# Designing a minibinder against the ribonuclease P protein

The target is the protein component of ribonuclease P from Thermodesulfobacteriales, part of the enzyme that trims the 5′ ends of precursor tRNAs. The site spans helices, strands and loops, with a hydrophobic patch set among many lysines and arginines.

Target sequence: MSRVSGPHEYPVRTQDSEEPAPQGALATHGLKDLKGEGLSRAERLSRKRDFERVFRKGKRMDLPYLRVVYAPNEFPFRRIGFAVSKKVGKAVVRNRIKRLLREVFRRNKDLFPPGCDLVFIPRREILRLGPEELARELARAFGKRC

Starting binder, 91 residues: EEEEEEEELSSSEKELENYLKEKYKELEKLSKGKIFIAYFWERDEETGERYMEVFVFFEGEPGGIVEDIPVDDFNALKELVEEVEEFIKSQ

Co-folded model of the target and the binder:
């Protein structure tokens, strides 16, 4: 009796956007203000359709202080996104959590499924973990289980 | 027609769900298809309280809004919808 409702409860039935990535823009916003140091723009989710695909077709991994929703992508690399509740804290706290998660991801990419989009949904308590503890929790969750 | 074997939604839960679904149609149109809203029904492990975990993602934004809406706090959901509406209009 899983509580995971795959295609149920998602209110979106819009057509997929199949547009190729825009080109030729003066992309002066490449890495200037990504808010997430150490990640290229290509490694960040920002397209509505990608978040939608992950939530509609992805798997859910629940840890004590973090939920991850993830799905295969069409790329040879991993991409990440965040969804952080305002109840976690003020913007400074939320940005600190995002920075922690980006650092752990950047240093431990092999812990995550290759070619996957992942949305990190942290709980307040994640601040009680150091980067090393968080990496161990993620390793346990994503296939380094013993 | 769908089966929800273990946790039949209460009338309060259905009210939240119907409101969100109705408002999402309006918000999607207002945003010209640039938002995605999803939700999960969850239960607090310690208190047993039911809540709706709502996610809102906007095209081009690197992250989403997440709000936990207690089943007894319909106003919290209304405030979230209003906040999303304001954000769309500011685009």
């Amino acid at each position: 009796m899983s509580r995971v409702s795959g295609p149920h409860e998602y209110p979106v039935r819009t057509q997929d956007s199949e547009e190729p990535a825009p080109q030729g823009a003066l992309a002066t916003h490449g890495l200037k203000d990504l808010k997430g140091e150490g990640l290229s723009r290509a490694e960040r989710l920002s397209r509505k359709r990608d978040f939608e695909r992950v939530f509609r077709k992805g798997k859910r991994m629940d840890l004590p202080y973090l939920r991850v929703v993830y799905a295969p992508n069409e790329f040879p690399f991993r991409r990440i996104g965040f969804a952080v509740s305002k109840k976690v804290g003020k913007a400074v706290v939320r940005n600190r959590i995002k920075r922690l998660l980006r650092e752990v991801f950047r240093r431990n990419k092999d812990l995550f499924p290759p070619g996957c989009d992942l949305v990190f949904i942290p709980r307040r308590e994640i601040l009680r973990l150091g980067p090393e503890e968080l990496a161990r929790e993620l390793a346990r969750a994503f296939g380094k289980r013993c | 027609e769908e089966e929800e074997e273990e946790e039949e939604l209460s009338s309060s839960e259905k009210e939240l769900e119907n409101y969100l679904k109705e408002k999402y149609k309006e918000l999607e149109k207002l945003s010209k298809g640039k938002i995605f809203i999803a939700y999960f029904w969850e239960r607090d492990e310690e208190t047993g309280e039911r809540y709706m975990e709502v996610f809102v993602f906007f095209e081009g934004e690197p992250g989403g809004i997440v709000e936990d809406i207690p089943v007894d706090d319909f106003n919290a959901l209304k405030e979230l919808v209003e906040e999303v509406e304001e954000f769309i209009k500011s685009q």

All structures and outcomes here come from computation, and none has been measured. Each design modifies the incumbent, the best binder so far, and is compared with it.

## 1. Binder positions 35, 55, 62 and 63

The first design has valine in place of Ile35, leucine in place of Phe55, asparagine in place of Pro62 and aspartate in place of Gly63. Computed binding goes up sharply, and this becomes the incumbent.

The binder's loop, previously only brushing the target at 62 and 63, engages as the pose shifts. Asn62 lies against target Arg44 and hydrogen-bonds to the backbone of target Leu45, Ile80 and Phe82, while Asp63 forms a salt bridge with target Lys98. Binder Leu55 keeps its predecessor's contact with target Phe55 and Ile121 but gives up Ala83, and Val35 remains peripheral. The loop is the likeliest source of the gain, though no substitution is isolated.

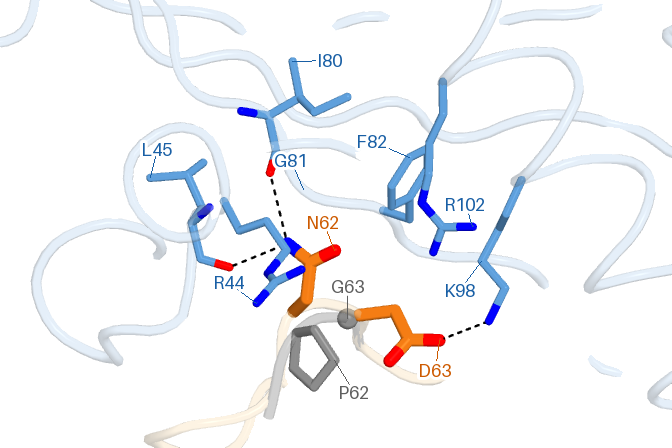
Asparagine in place of Pro62 and aspartate in place of Gly63 near target Arg44, Phe82 and Lys98, with old side chains gray, new ones orange and target residues blue. Here and below, any dashes link polar atoms that lie close in one sampled model; the discussion ignores those that don't recur across predictions.

## 2. Binder positions 36 and 40

With serine in place of Phe36 and histidine in place of Phe40, the binder is less likely to bind, by the model.

Phe36 covers target Lys48, Phe51, Glu52 and Phe55, whereas serine reaches only Lys48. Phe40 spans target Phe55, Arg60 and Arg67, and histidine retains just Arg60. The pose moves, and the smaller, more polar side chains probably leave the target's aromatic rings poorly covered.

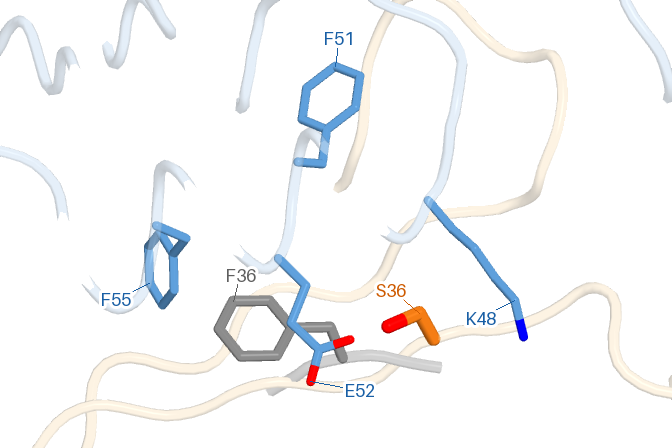
Serine in place of Phe36, with target Lys48, Phe51, Glu52 and Phe55.

## 3. Binder positions 24 and 55

Methionine in place of Tyr24 and arginine in place of Leu55 bring a large predicted loss.

The model cannot place this binder reliably, so there are no new contacts to read. Tyr24 only grazes target Lys48, but Leu55 sits against target Phe55 and Ile121. A positive charge on that hydrophobic patch, amid basic residues, is the more plausible culprit.

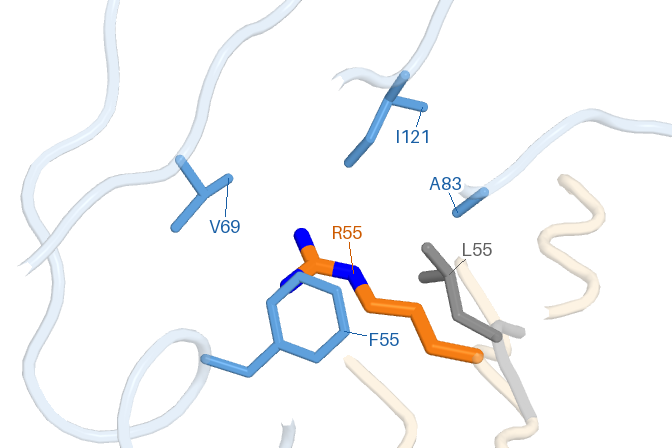
Arginine in place of Leu55, with target Phe55, Val69, Ala83 and Ile121.

## 4. Binder positions 57 and 67

Here methionine stands in place of Phe57 and aspartate in place of Glu67. Computed binding goes down steeply.

On the binder's second strand, Phe57 nestles among target Phe51, Phe55, Ala83 and Val119. In the altered pose, methionine holds only Phe51, suggesting that a flexible chain cannot replace the broad ring. Residue 67 also switches its salt bridge from target Lys86 to Lys87.

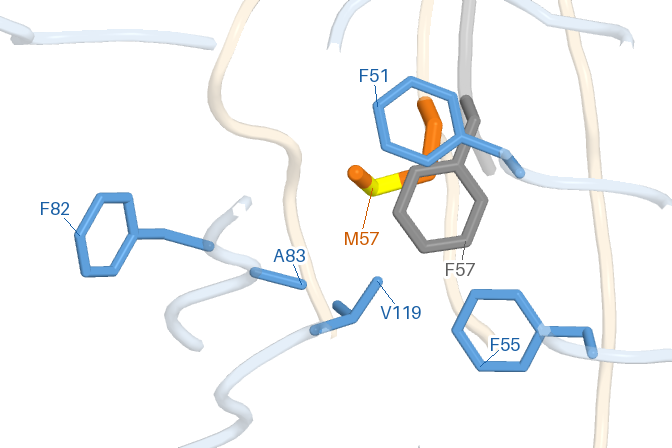
Methionine in place of Phe57, with target Phe51, Phe55, Ala83 and Val119.

## 5. Binder positions 2, 53 and 66

This design carries asparagine in place of Glu2, glutamine in place of Glu53 and alanine in place of Val66. The predicted effect is positive, and it takes over as the incumbent.

Ala66, on the third strand, loses valine's contact with target Val84 but stays against Ala83 and Ser85, adding a backbone hydrogen bond to the latter. A smaller side chain may let the strand settle closer. The gain comes despite Gln53 surrendering a salt bridge to target Arg67. Residue 2 has no lasting target contact in either form.

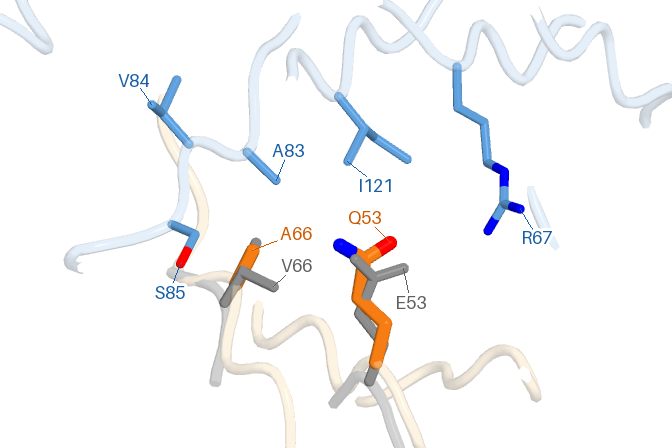
Alanine in place of Val66 and glutamine in place of Glu53, with target Arg67, Ala83, Val84 and Ser85.

## 6. Binder positions 2, 28 and 57

Putting valine in place of Asn2, arginine in place of Glu28 and leucine in place of Phe57 has a strongly negative predicted effect.

Leucine still meets target Phe51 and Phe55 but misses Ala83 and Val119, and the pose shifts. Arg28, on the first helix, replaces a salt bridge to target Lys48 with a like charge. Either could hurt, while Val2 stays clear of the target.

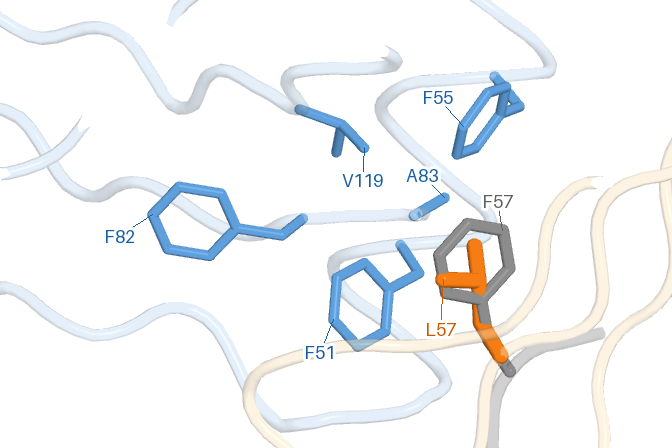
Leucine in place of Phe57, with target Phe51, Phe55, Ala83 and Val119.

## 7. Binder positions 53, 62, 63 and 66

Next come glutamate in place of Gln53, proline in place of Asn62, serine in place of Asp63 and valine in place of Ala66. By the model, this design is far less likely to bind.

Glu53 regains target Arg67, and Val66 trades the Ser85 hydrogen bond for contact with target Val84. Both residues were present in design 1, so suspicion falls mainly on the loop. Proline keeps the backbone bond to target Phe82 but loses those to Leu45 and Ile80, and neutral serine cannot form the salt bridge to Lys98.

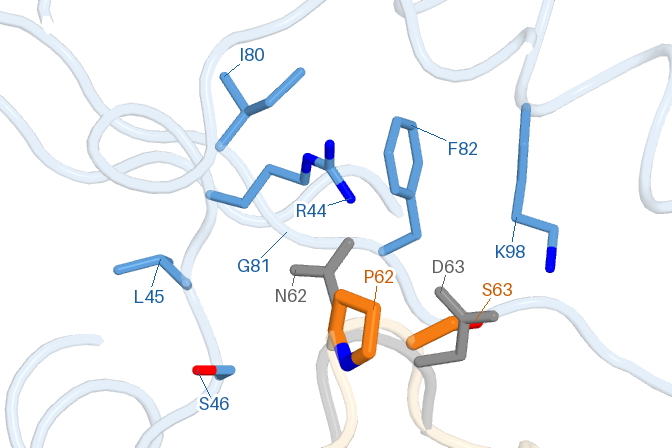
Proline in place of Asn62 and serine in place of Asp63, with target Arg44, Leu45, Ile80, Phe82 and Lys98.

## 8. Binder positions 55 and 59

Tyrosine in place of Leu55, together with histidine in place of Glu59, gives a predicted loss.

Tyrosine preserves the contacts with target Phe55 and Ile121 and adds a hydrogen bond to target Arg67, although binder Phe40 loses touch with that arginine. His59 still lies along target Arg47 and Lys48 but lacks the salt bridge to Arg47. The missing charge is a reasonable explanation, though tyrosine's bulk may contribute.

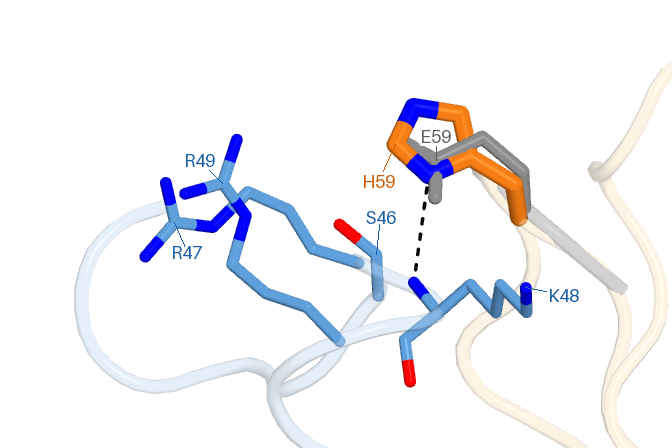
Histidine in place of Glu59, with target Ser46, Arg47, Lys48 and Arg49.

## 9. Binder positions 51 and 58

With glutamine in place of Tyr51 and tyrosine in place of Phe58, computed binding is essentially unchanged, and the incumbent stays.

Before and after, these second-strand positions only skim target Arg123 and Ser46, respectively. Elsewhere, binder Glu42 gains a salt bridge to target Arg123, while binder Glu46 approaches the like-charged target Glu125.

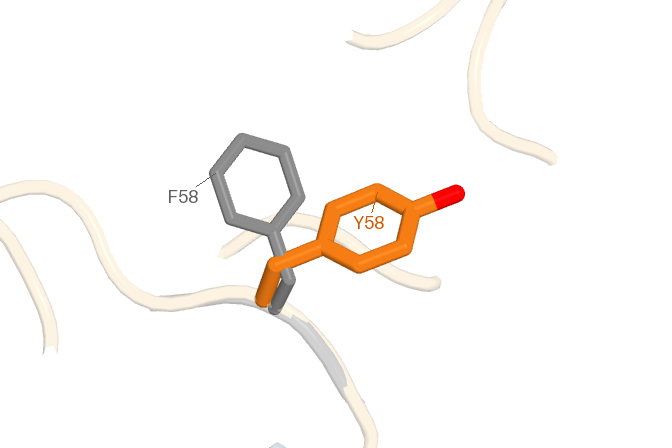
Tyrosine in place of Phe58, with no target residue near enough to be drawn.

## 10. Binder positions 33 and 66

The substitutions are leucine in place of Gly33 and serine in place of Ala66. Computed binding goes down.

The pose changes, and loop residue 33, formerly just within reach of target Lys48, meets target Thr14. Ser66 keeps alanine's contacts and adds backbone hydrogen bonds to target Val84 and Lys86, so the contacts do not explain the loss. Removing a flexible glycine might strain the binder's loop.

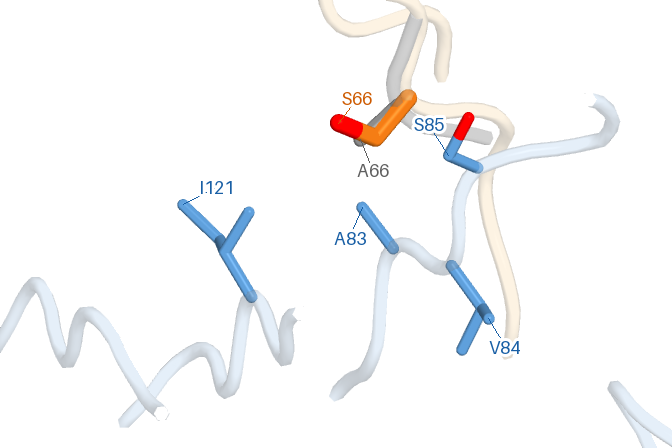
Serine in place of Ala66, with target Ala83, Val84 and Ser85 and the old binder overlaid on the new pose.

## 11. Binder positions 28, 57, 61 and 65

This design combines threonine in place of Glu28, lysine in place of Phe57, arginine in place of Glu61 and glutamine in place of Ile65. The predicted effect is negative.

In a shifted pose, Lys57 keeps target Phe51 and reaches Lys48 and the Ser46 backbone, abandoning Phe55, Ala83 and Val119. Thr28 drops the salt bridge to target Lys48, Arg61 stays marginal, and Gln65 picks up target Lys86. The new contacts apparently fail to compensate for the vacated hydrophobic patch and lost charge pair.

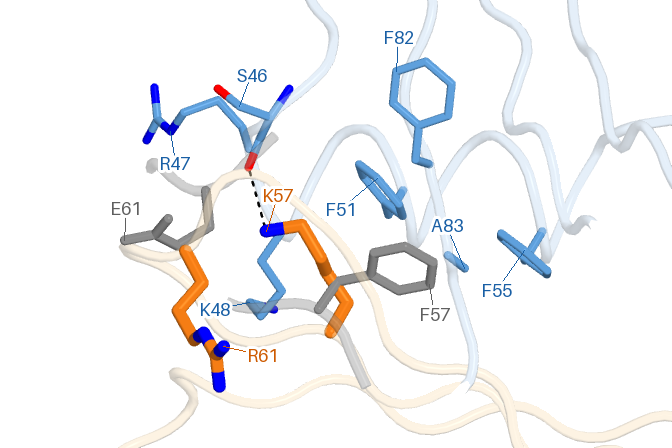
Lysine in place of Phe57 and arginine in place of Glu61, with target Ser46, Lys48, Phe51 and Phe55.

## 12. Binder positions 17 and 38

Leucine in place of Glu17 and threonine in place of Ala38 yield a predicted gain, making this the incumbent.

Residue 38, on the first strand, rests against target Phe55 in both forms, and threonine may cover the ring more fully. It also suits a β-strand better than alanine does. Neither residue at 17 makes a persistent target contact, and binder Leu55 loses target Ile121, so the contacts alone leave the gain unexplained.

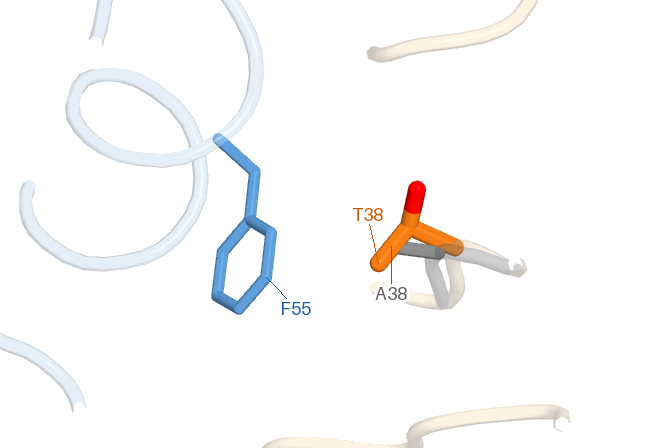
Threonine in place of Ala38 beside target Phe55, with the old binder overlaid on the new pose.

## 13. Binder positions 40 and 66

Given methionine in place of Phe40 and leucine in place of Ala66, the model rates the binder less likely to bind.

Met40 stays with target Arg60 and Arg67 but loses target Phe55, as histidine did. Leu66 meets the same target Ala83 and Ser85 as alanine, and its extra bulk may be what shifts the pose. A new salt bridge from binder Glu45 to target Arg123 does not rescue the design.

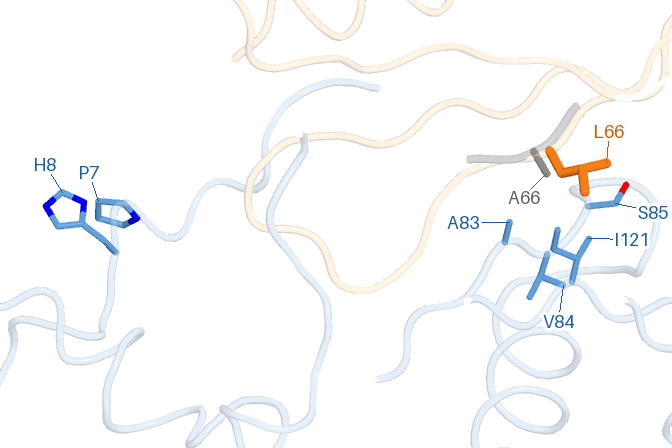
Leucine in place of Ala66, with target Ala83, Val84, Ser85 and Ile121.

## 14. Binder positions 1, 61 and 65

Methionine in place of Glu1, glutamine in place of Glu61 and serine in place of Ile65 have a neutral predicted effect, and none is carried forward.

The pose adjusts, and Met1 settles against target Lys59, Arg60 and Val69, where glutamate only skirted Phe55 and Arg56. Gln61 and Ser65 make glancing contacts at most. Extra contact from a presumably mobile chain end seems to count for little.

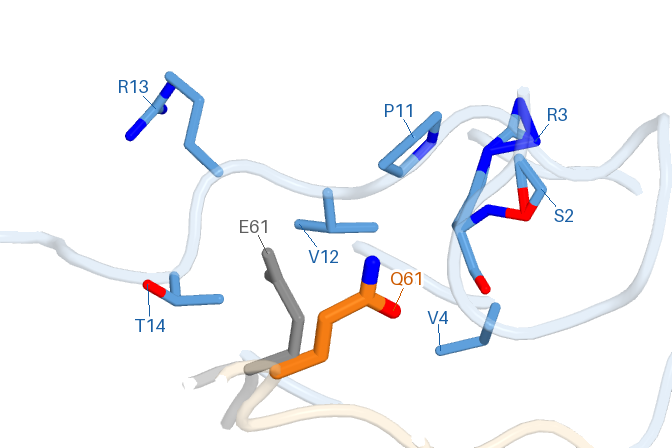
Glutamine in place of Glu61, with target Ser2, Arg3, Val4 and Arg13.

## 15. Binder positions 1, 28 and 67

Computed binding goes down with glutamine in place of Glu1, phenylalanine in place of Glu28 and threonine in place of Glu67.

Residue 1 remains on the fringe, but Phe28 forfeits the salt bridge to target Lys48 and Thr67 the one to target Lys86. Stripping acidic partners from this basic surface probably accounts for the loss.

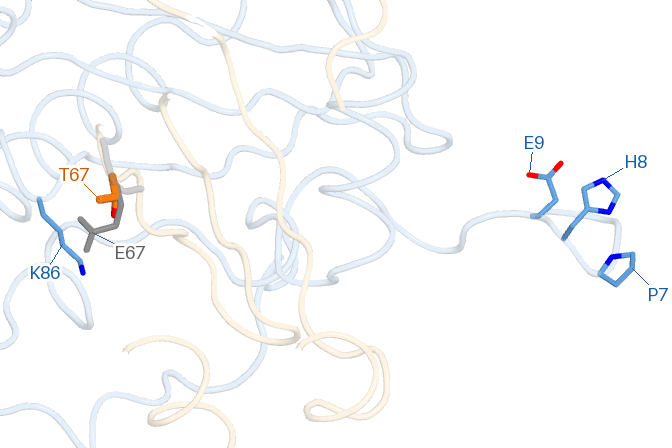
Threonine in place of Glu67, with target Pro7, His8, Glu9 and Lys86.

## 16. Binder positions 34, 57, 83 and 87

This design has glutamate in place of Lys34, isoleucine in place of Phe57, aspartate in place of Glu83 and leucine in place of Phe87. The predicted loss is large.

Of phenylalanine's partners, Ile57 keeps only target Phe51. As the pose moves, binder Phe36 loses that same ring and Glu28 its salt bridge to target Lys48. Asp83 newly meets target Lys86, while Glu34 and Leu87 make no sustained contact. The pattern again points to position 57.

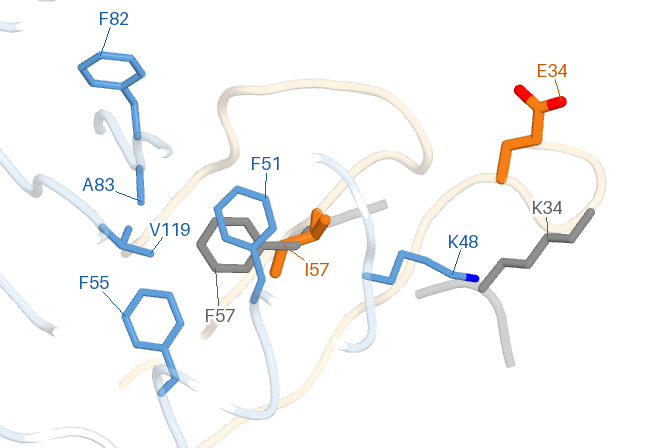
Isoleucine in place of Phe57 and glutamate in place of Lys34, with target Lys48, Phe51, Phe55 and Val119.

## 17. Binder positions 1 and 61

Methionine in place of Glu1 and glutamine in place of Glu61 leave computed binding about level, so the incumbent stands.

Met1 again reaches target Lys59 and Arg60, and Gln61, like glutamate, merely brushes target Leu45, Ser46 and Phe51. Design 14 differs only by its serine at 65, so that substitution also appears to matter little.

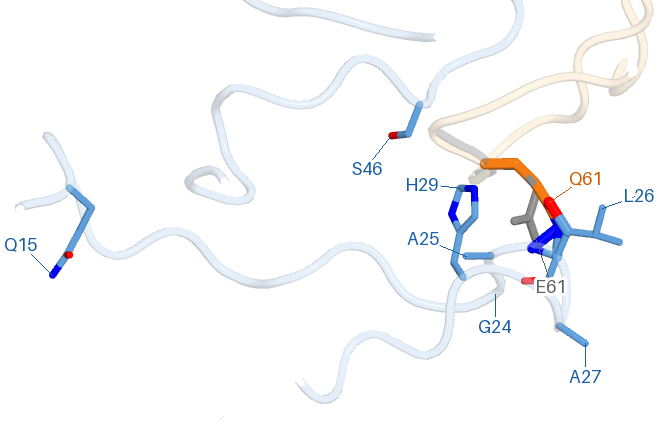
Glutamine in place of Glu61, with target Gln15, Leu26, His29 and Ser46.

## What this target wants from a binder

The best binder overall is design 12, which also carries the substitutions from designs 1 and 5. Its interface is confidently modelled, and its computed binding is far above that of the starting binder.

Final sequence: ENEEEEEELSSSEKELLNYLKEKYKELEKLSKGKVFITYFWERDEETGERYMQVLVFFEGENDGIAEDIPVDDFNALKELVEEVEEFIKSQ

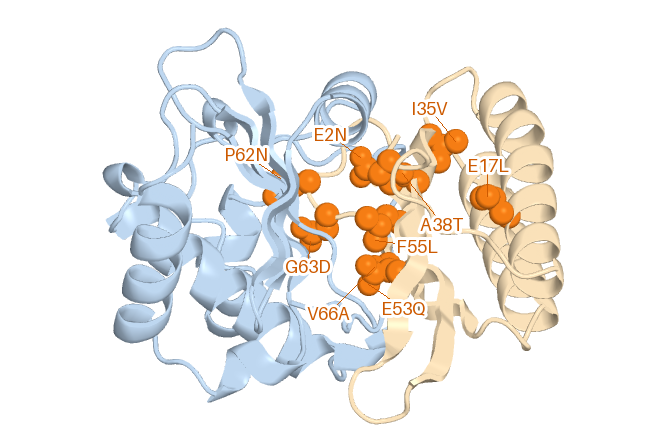
The final complex, with the target pale blue, the binder pale orange and side chains that differ from the start as orange spheres.

The predictions favor a hydrophobic center built around target Phe51 and Phe55, with phenylalanines at binder positions 36, 40 and 57, supported by Leu55 and Thr38. The case for Phe57 is strongest: every replacement loses target Ala83 and Val119 and comes with a predicted loss, although always alongside other substitutions.

Around that center, the model favors acids facing the target's basic residues: binder Glu28 with Lys48, Glu59 with Arg47, Asp63 with Lys98 and Arg102, and Glu67 with Lys86. Not every salt bridge is needed, as binder Gln53 shows. In the binder's loop, the predictions favor Asn62 hydrogen-bonding to the target backbone, with Gly60 and Gly64 adding backbone bonds of their own, followed by a small alanine at 66.

The predictions argue against shrinking the binder's central aromatic residues, putting positive charge at 55 or 57, and neutralizing the acids at 28, 59, 63 and 67. Binder positions 1, 51, 58, 61 and 65 appear tolerant, with little gained from the substitutions tried.